The surface this nanobody covered ran across a helix near the target's C-terminal end, the loop that followed it, and a stretch near the N-terminus, mixing acidic side chains with hydrophobic ones. The target was a thioesterase from Corynebacterium. Every structure and outcome here came from prediction, and none from measurement.

The target sequence was: MPFVDNEATGTRFHSTRVNLRWSDFDQFQHVNNAAYLEFSQDARIDFIRDVLTEMDISVPAFIVRWASVDYQKALSSSETQIVVESFMYEIGEKSFKMRQIIRNAQHKVVAVVDTVNVAVDILSGKTRPWTEADIEVINMFMIPVEEEDHSPAAEAKKDAEADTGL

The starting nanobody was: EVQLVESGGGLVQPGGSLRLSCAASDYTSSIRRTGWYRQAPGKGREFVAAILSSGYTIYADSVKGRFTISRDNSKNTVYLQMNSLRAEDTAVYYCAALEIFGPARLYWGQGTQVTVSS

The two are predicted to dock like this:
């Protein structure tokens, strides 16, 4: 099951494994920065396919308008697979934002990819607003923009954790 | 901004039942998920149950078959029916609502205490 229910947050995200290829590595045996966008794309393709095959739901058609990558940790030449976890965190009239957390075999975050994705009508090629049905599909994978809870109790806990130096 | 007020907490014996209510000042079209979280002393906050605007429900494994989430749109209220309560269900229960248009934002209630003891 490529969909994971996070019991701590009550959210659902997509998880897929992406195999690394020798062409993903540079002459220093580190993964090329540009390859992370390819991992992102592979994971979005898997997401669309898995929603259709596992849930019998069509993801509304979209194109990527903007992407960013935050490189947090290098992948070494000993890595053969990564995991990409994908979720949505913002929706506009014609767009949604997807965040993808890329993790190594030890489940450490190596990169975060954000994309702005725009609804398109496949036949005309033009952008379009979401329907209510589209919004309900996106909502299944919506996660708050901040991974942390902002309630008074959670803010007090966050402050205590910061005092430990981590 | 939506304001959430929980009620229905209290002291109950093991095996008993309680129904929590979460009343919202306004369930706008942008609030697409409402749910319950709980925090026991010395533990992190954990998810209990949620209901989506479509009517789809999600439950934590620990409460499946014992708890039922429901919504009454005419009263802007979400309910958590808790049956077969156990000592480990003792916690402060928080209502949370997810606004999705624009950046997704959680709004939290102040919490209601549920205590399960003999």
């Amino acid at each position: 099951m490529p969909f994971v229910d996070n019991e701590a947050t009550g959210t659902r995200f997509h998880s897929t494994r992406v195999n690394l290829r020798w062409s993903d590595f540079d002459q220093f045996q580190h993964v090329n920065n540009a390859a992370y966008l390819e991992f992102s794309q592979d994971a979005r393709i898997d997401f669309i396919r898995d929603v259709l095959t596992e849930m019998d739901i069509s993801v509304p058609a979209f194109i990527v308008r903007w992407a960013s990558v935050d490189y947090q940790k290098a992948l070494s030449s000993s890595e053969t697979q990564i995991v990409v976890e994908s979720f949505m965190y913002e929706i506009g009239e014609k767009s949604f934002k997807m965040r993808q957390i890329i993790r190594n075999a030890q489940h450490k975050v190596v990169a975060v990819v954000d994309t702005v994705n725009v609804a398109v009508d496949i036949l005309s090629g033009k952008t379009r607003p979401w329907t209510e049905a589209d919004i309900e599909v996106i909502n299944m994978f919506m996660i708050p923009v901040e991974e942390e809870d902002h309630s008074p109790a959670a803010e007090a806990k966050k402050d205590a954790e910061a005092d430990t130096g981590l | 901004e939506v304001q959430l007020v929980e009620s229905g907490g209290g002291l109950v014996q093991p095996g008993g039942s309680l129904r929590l209510s979460c009343a919202a000042s306004d369930y706008t079209s942008s609030i697409r998920r409402t749910g319950w979280y709980r925090q026991a002393p010395g533990k992190g906050r954990e998810f209990v149950a949620a209901i989506l605007s479509s009517g789809y429900t999600i439950y934590a494994d620990s409460v499946k078959g014992r708890f039922t989430i429901s919504r009454d749109n005419s009263k802007n209220t979400v309910y958590l029916q808790m049956n077969s309560l156990r000592a480990e269900d003792t916690a402060v229960y928080y209502c949370a609502a997810l606004e999705i248009f624009g950046p997704a934002r959680l709004y939290w209630g102040q919490g209601t205490q549920v205590t399960v003891s003999s």

Numbering ran sequentially along each chain, without an antibody scheme. Every swap was in the binder, and the partners named for it belonged to the target. Each step was made on, and compared with, the best design so far, called the reference.

We began with L52F and S54R in CDR2 and L106Y in CDR3. Leu52 had rested on the target's Asn139 and Met140, Ser54 had made a backbone hydrogen bond with Glu136, and Leu106 had lain against Pro144. The calculation favored the trio, which became the reference. Phe52 sat on Met140, Tyr106 stayed on Pro144, and Arg54 formed a salt bridge with Glu136, while binder Arg32 lost its own bridge to that glutamate. Aromatic rings suit methionine and proline, so any of the three could have helped.

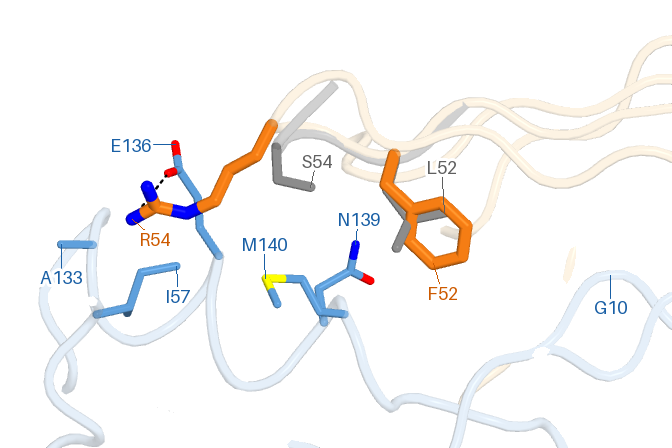
S54R and L52F near target Glu136, Asn139 and Met140, with the old binder laid onto the new pose, old side chains gray, new ones orange and target residues blue. In every panel, a dashed line is a polar contact in that particular model; some don't hold up in repeat predictions, and the text doesn't count them.

Next came R54S, I58R and Y106E. Arg54 had held Glu136, Ile58 in CDR2 had covered Asp5, Gly10 and Thr11, and Tyr106 had touched Pro144. This was strongly disfavored, and no reliable binding arrangement emerged. Losing a salt bridge while charging two packing positions was plausibly too much.

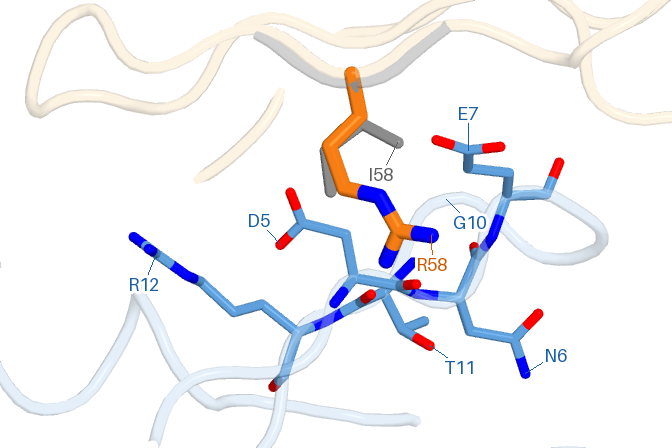
I58R near target Asp5, Gly10 and Arg12, with the variant laid onto the earlier pose.

R32Y, Y56L and G102T spanned all three CDRs. Arg32 had paired with Glu132 and touched Asn139, Tyr56 had hydrogen-bonded to Asp5 and leaned on Arg12, and Gly102 had bonded to Ile91, backbone to backbone. The calculation heavily disfavored the set and could not place it with confidence. The missing charge, the missing hydroxyl or a stiffer CDR3 could each have been responsible.

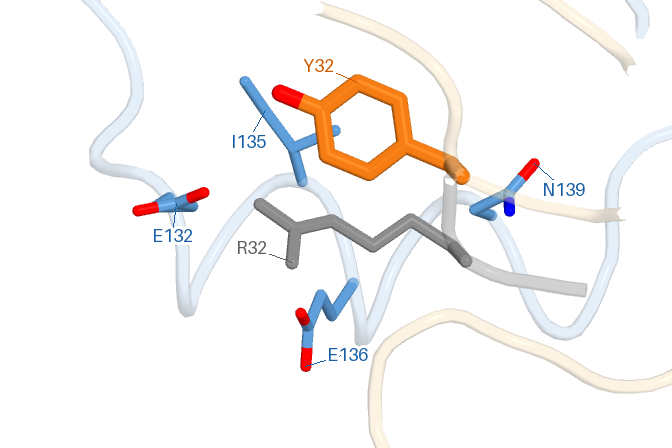
R32Y beside target Glu132, Ile135, Glu136 and Asn139.

The following step combined F52L, G102S and P103I. Phe52 had covered Met140, while Gly102 and Pro103 had met Ile91 and Glu90. It too was disfavored by a wide margin, with no trustworthy complex. Leu52 had worked in the starting model, so suspicion fell on the glycine and proline, residues that often shape a turn.

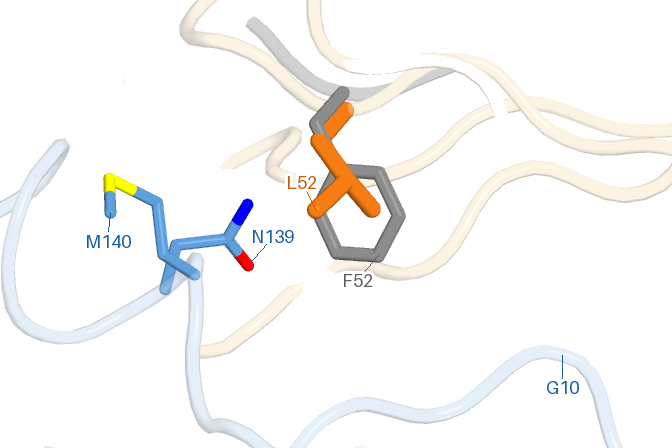
F52L near target Asn139 and Met140, with the variant laid onto the earlier pose.

I100Q and F101H stayed in CDR3, where Ile100 had only grazed Ile91, Ile135 and Asn139, and Phe101 had rested on Gly92 and Ile135. The pair was sharply disfavored and left the docking uncertain. Polar side chains probably made poor partners for the target's isoleucines.

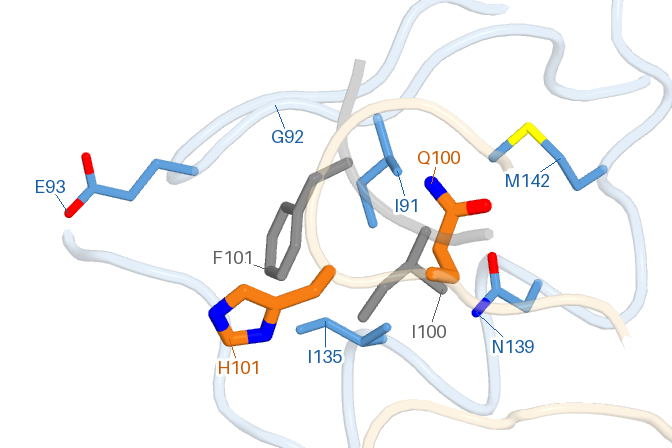
I100Q and F101H near target Ile91, Gly92, Ile135 and Asn139.

Then came S53V and F101I. Ser53 in CDR2 had brushed Glu136, and Phe101 had lain on Gly92 and Ile135. The calculation strongly disfavored them, again without a dependable model. Hydrophobicity alone may not have replaced the ring, or valine may have sat badly beside a carboxylate.

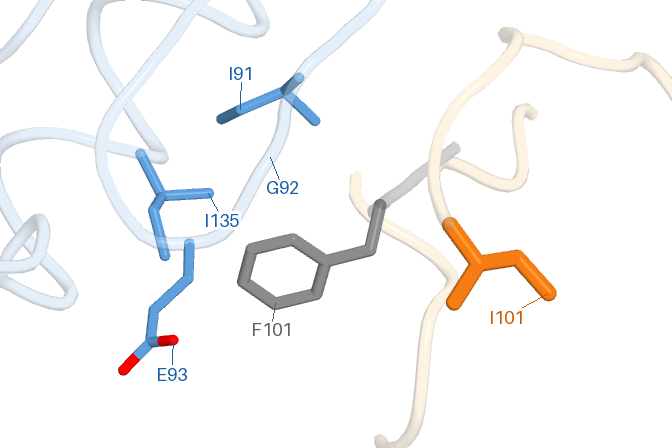
F101I beside target Ile91, Gly92 and Ile135.

T34M, R54K and E99N touched one position in each CDR. Arg54 had bridged to Glu136, whereas Thr34 and Glu99 had no lasting partners. This step was strongly favored and became the reference. Lys54 merely leaned on Glu136, and Met34 and Asn99 made no steady contact, though binder Phe47, Phe52 and Tyr56 gained packing on Glu7, Asn139 and Met140, respectively. These contacts hardly explained so large a gain. Removing a negative charge near an acidic target may have contributed.

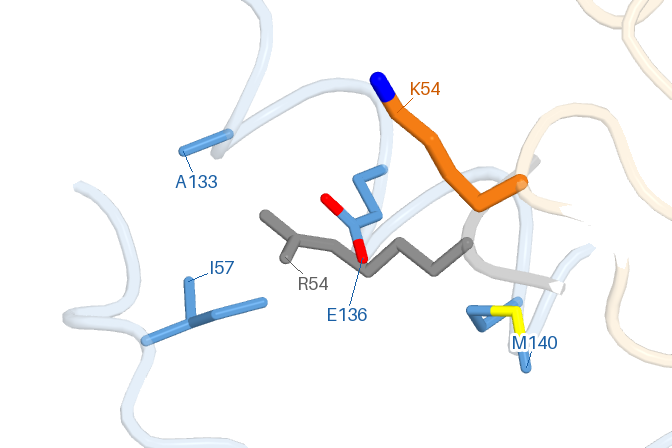
R54K near target Ile57, Glu136 and Met140.

On that background we saw K54R, L98K and Y106D. Lys54 had touched Glu136, and Leu98 and Tyr106 in CDR3 had shared Pro144. The calculation heavily disfavored the result and found no convincing fit. Arginine had served at 54 before, so two charges against the nonpolar proline seemed the likelier cause.

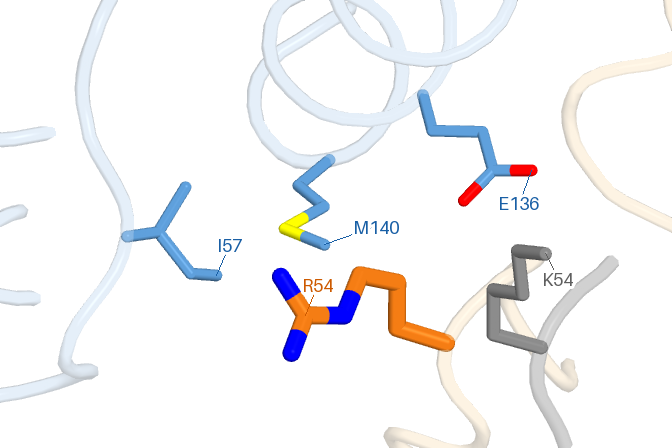
K54R near target Ile57, Glu136 and Met140.

F52V, I58V and L98Y exchanged hydrophobic shapes. Phe52 had covered Asn139 and Met140, Ile58 had spanned Asp5, Glu7, Gly10 and Thr11, and Leu98 had met Pro144. These swaps were greatly disfavored, with no secure placement. The valines may have left gaps, or the tyrosine may have crowded the proline.

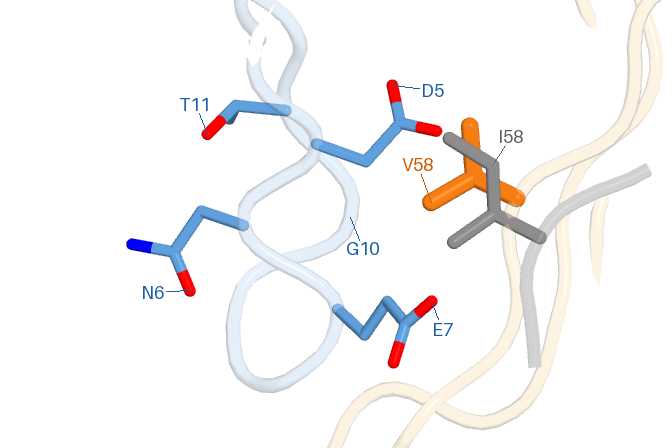
I58V beside target Asp5, Glu7, Gly10 and Thr11.

Another step brought R33Q, F52I and Y56L. Arg33 in CDR1 had hydrogen-bonded to the backbone of Asn139 and Met142, Phe52 had lain on Asn139 and Met140, and Tyr56 had reached Asp5, Arg12 and Met140. The calculation strongly disfavored it and settled on no clear complex. Glutamine may have fallen short of the backbone, while both rings around Met140 were gone.

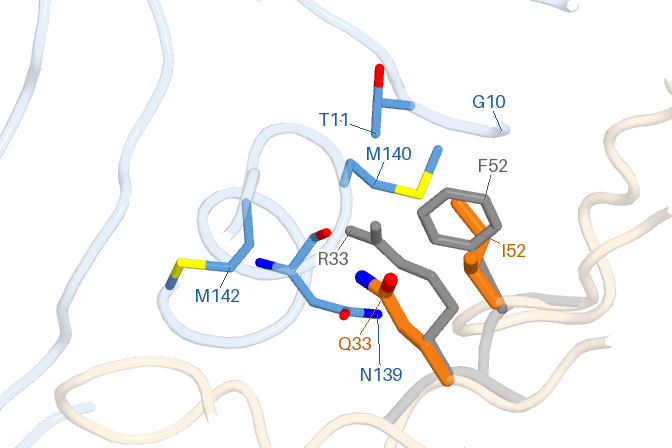
R33Q and F52I near target Asn139, Met140 and Met142, with the variant laid onto the earlier pose.

F52I, K54R and G55T all fell in CDR2. Phe52 had rested on Asn139 and Met140, Lys54 on Glu136, and Gly55 had no steady partner. This was also heavily disfavored, although a complex was modelled. Ile52 kept Met140 and made a backbone hydrogen bond with Asn139, Arg54 only skimmed Glu136, and Thr55 found no partner. Framework Phe47 lost its packing on Glu7 and Ala8, and binder Ala104 left Pro144. A smaller residue at 52 or a stiffer loop perhaps shifted the fit.

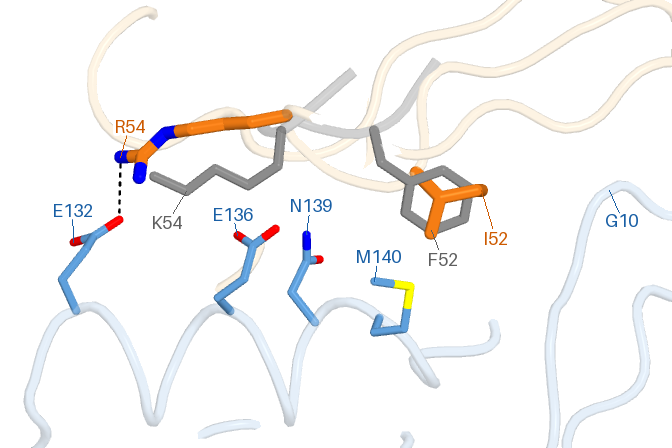
F52I and K54R near target Glu136, Asn139 and Met140.

K54R was then paired with A104N. Lys54 had leaned on Glu136, and Ala104 in CDR3 had bonded to Tyr89 through the backbone and touched Met142 and Pro144. The calculation favored the pair, giving a new reference. Arg54 bridged to Glu136, lay on Ile57 and hydrogen-bonded to the backbone of target Met55, and binder Arg32 regained Glu136. Asn104 made no steady contact, and binder Gly102 and Pro103 released Ile91 and Glu90. The gain may have come from a better engaged helix, but arginine's success here could have depended on the CDR3 shift.

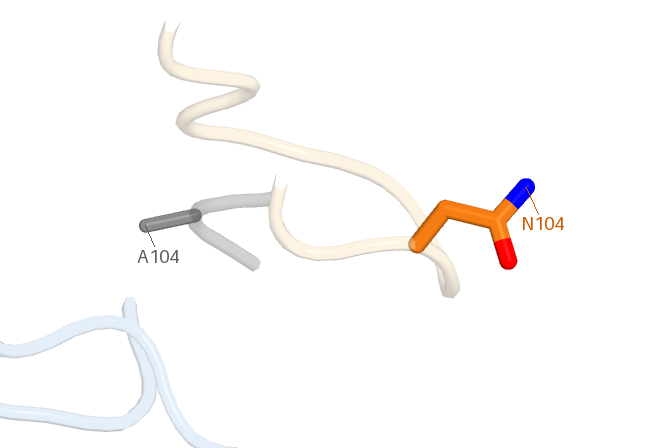
A104N, with the old binder laid onto the new pose and no target residue close enough to draw.

F52K, R54K and G55N followed. Phe52 had covered Met140, Arg54 had held Met55, Ile57 and Glu136, and binder Gly55 had been free of lasting contacts. The step was strongly disfavored and yielded no credible arrangement. Lysine had been acceptable at 54, which pointed toward the charge facing Met140 or the lost glycine.

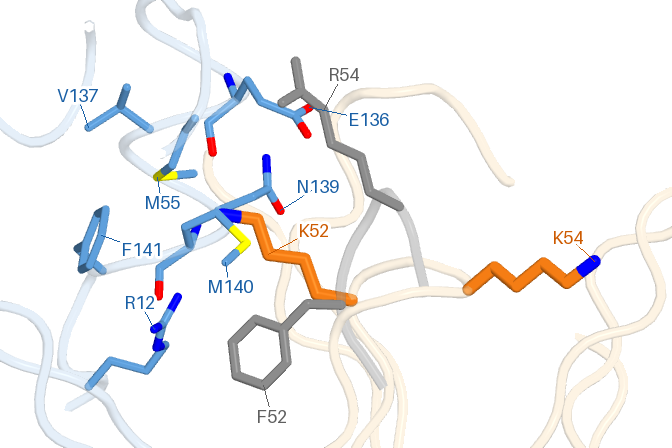
F52K and R54K near target Met55, Glu136 and Met140, with the variant laid onto the earlier pose.

Next were R32L, Y56R and F101L. Arg32 had paired with Glu132 and Glu136, Tyr56 had contacted Asp5, Arg12 and Met140, and Phe101 had lain on Trp130 and Ile135. The calculation disfavored this by a large margin, leaving the binding mode unresolved. Leucine could make neither salt bridge, and the new arginine may have been repelled by target Arg12.

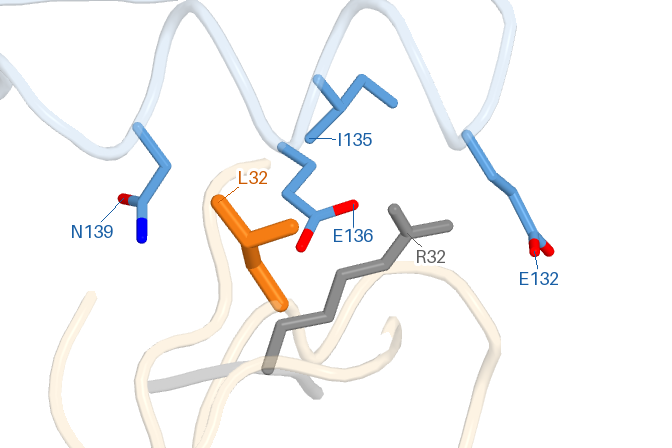
R32L beside target Glu132, Ile135, Glu136 and Asn139.

Then came R54S, I58R and N99E. Arg54 had engaged Met55, Ile57 and Glu136, Ile58 had covered Asp5, Glu7, Gly10 and Arg12, and Asn99 had grazed Met142. The set was disfavored, though less severely. Ser54 made a backbone hydrogen bond with Glu136, and Glu99 had no steady partner. Arg58 bonded to the backbone of Gly10 and Met140 but sat close to target Arg12. That repulsion, the lost salt bridge or the restored acid could have outweighed the new bonds.

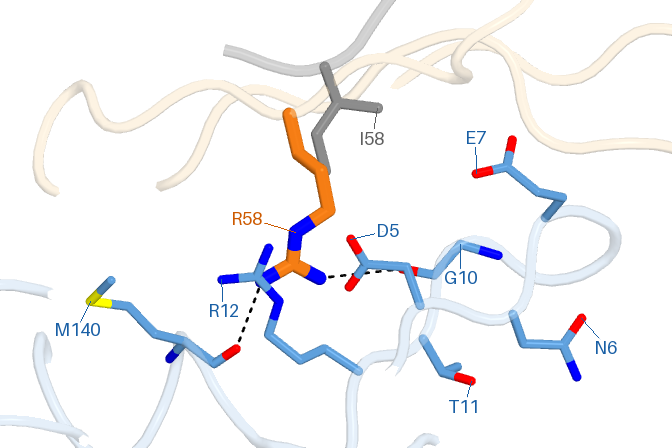
I58R near target Gly10, Arg12 and Met140.

The best design overall was therefore the reference made by K54R and A104N. It differed from the start by T34M, L52F, S54R, E99N, A104N and L106Y, was strongly favored over it, and had a confidently predicted interface.

Its sequence was: EVQLVESGGGLVQPGGSLRLSCAASDYTSSIRRMGWYRQAPGKGREFVAAIFSRGYTIYADSVKGRFTISRDNSKNTVYLQMNSLRAEDTAVYYCAALNIFGPNRYYWGQGTQVTVSS

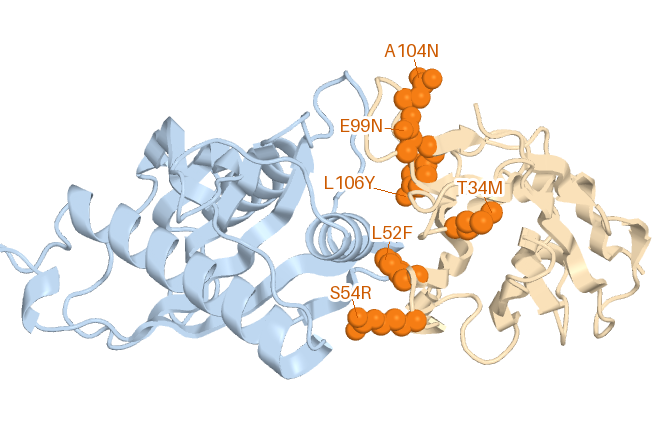
The final complex, with the target pale blue, the binder pale orange and side chains that differ from the start as orange spheres.

So what did this target want? No swap was tested alone, so the lessons remained inferences. The predictions favored positive charge facing the target's Glu132 and Glu136, supplied by Arg32 and by arginine or lysine at 54, with Arg33 reaching the backbone of Asn139 and Met142. They favored the binder's Phe52 and Tyr56 around Met140, the tyrosine also bonding to Asp5, and Ile58 and Phe47 over the N-terminal stretch. In CDR3 they favored Ile100 and Phe101 against the helix, and Leu98 and Tyr106 on Pro144. They disfavored designs that put charges against Pro144 or Met140, placed arginine beside target Arg12, restored the acid at 99, shrank the rings at 52, 56 or 101, or replaced the binder's glycines at 55 and 102.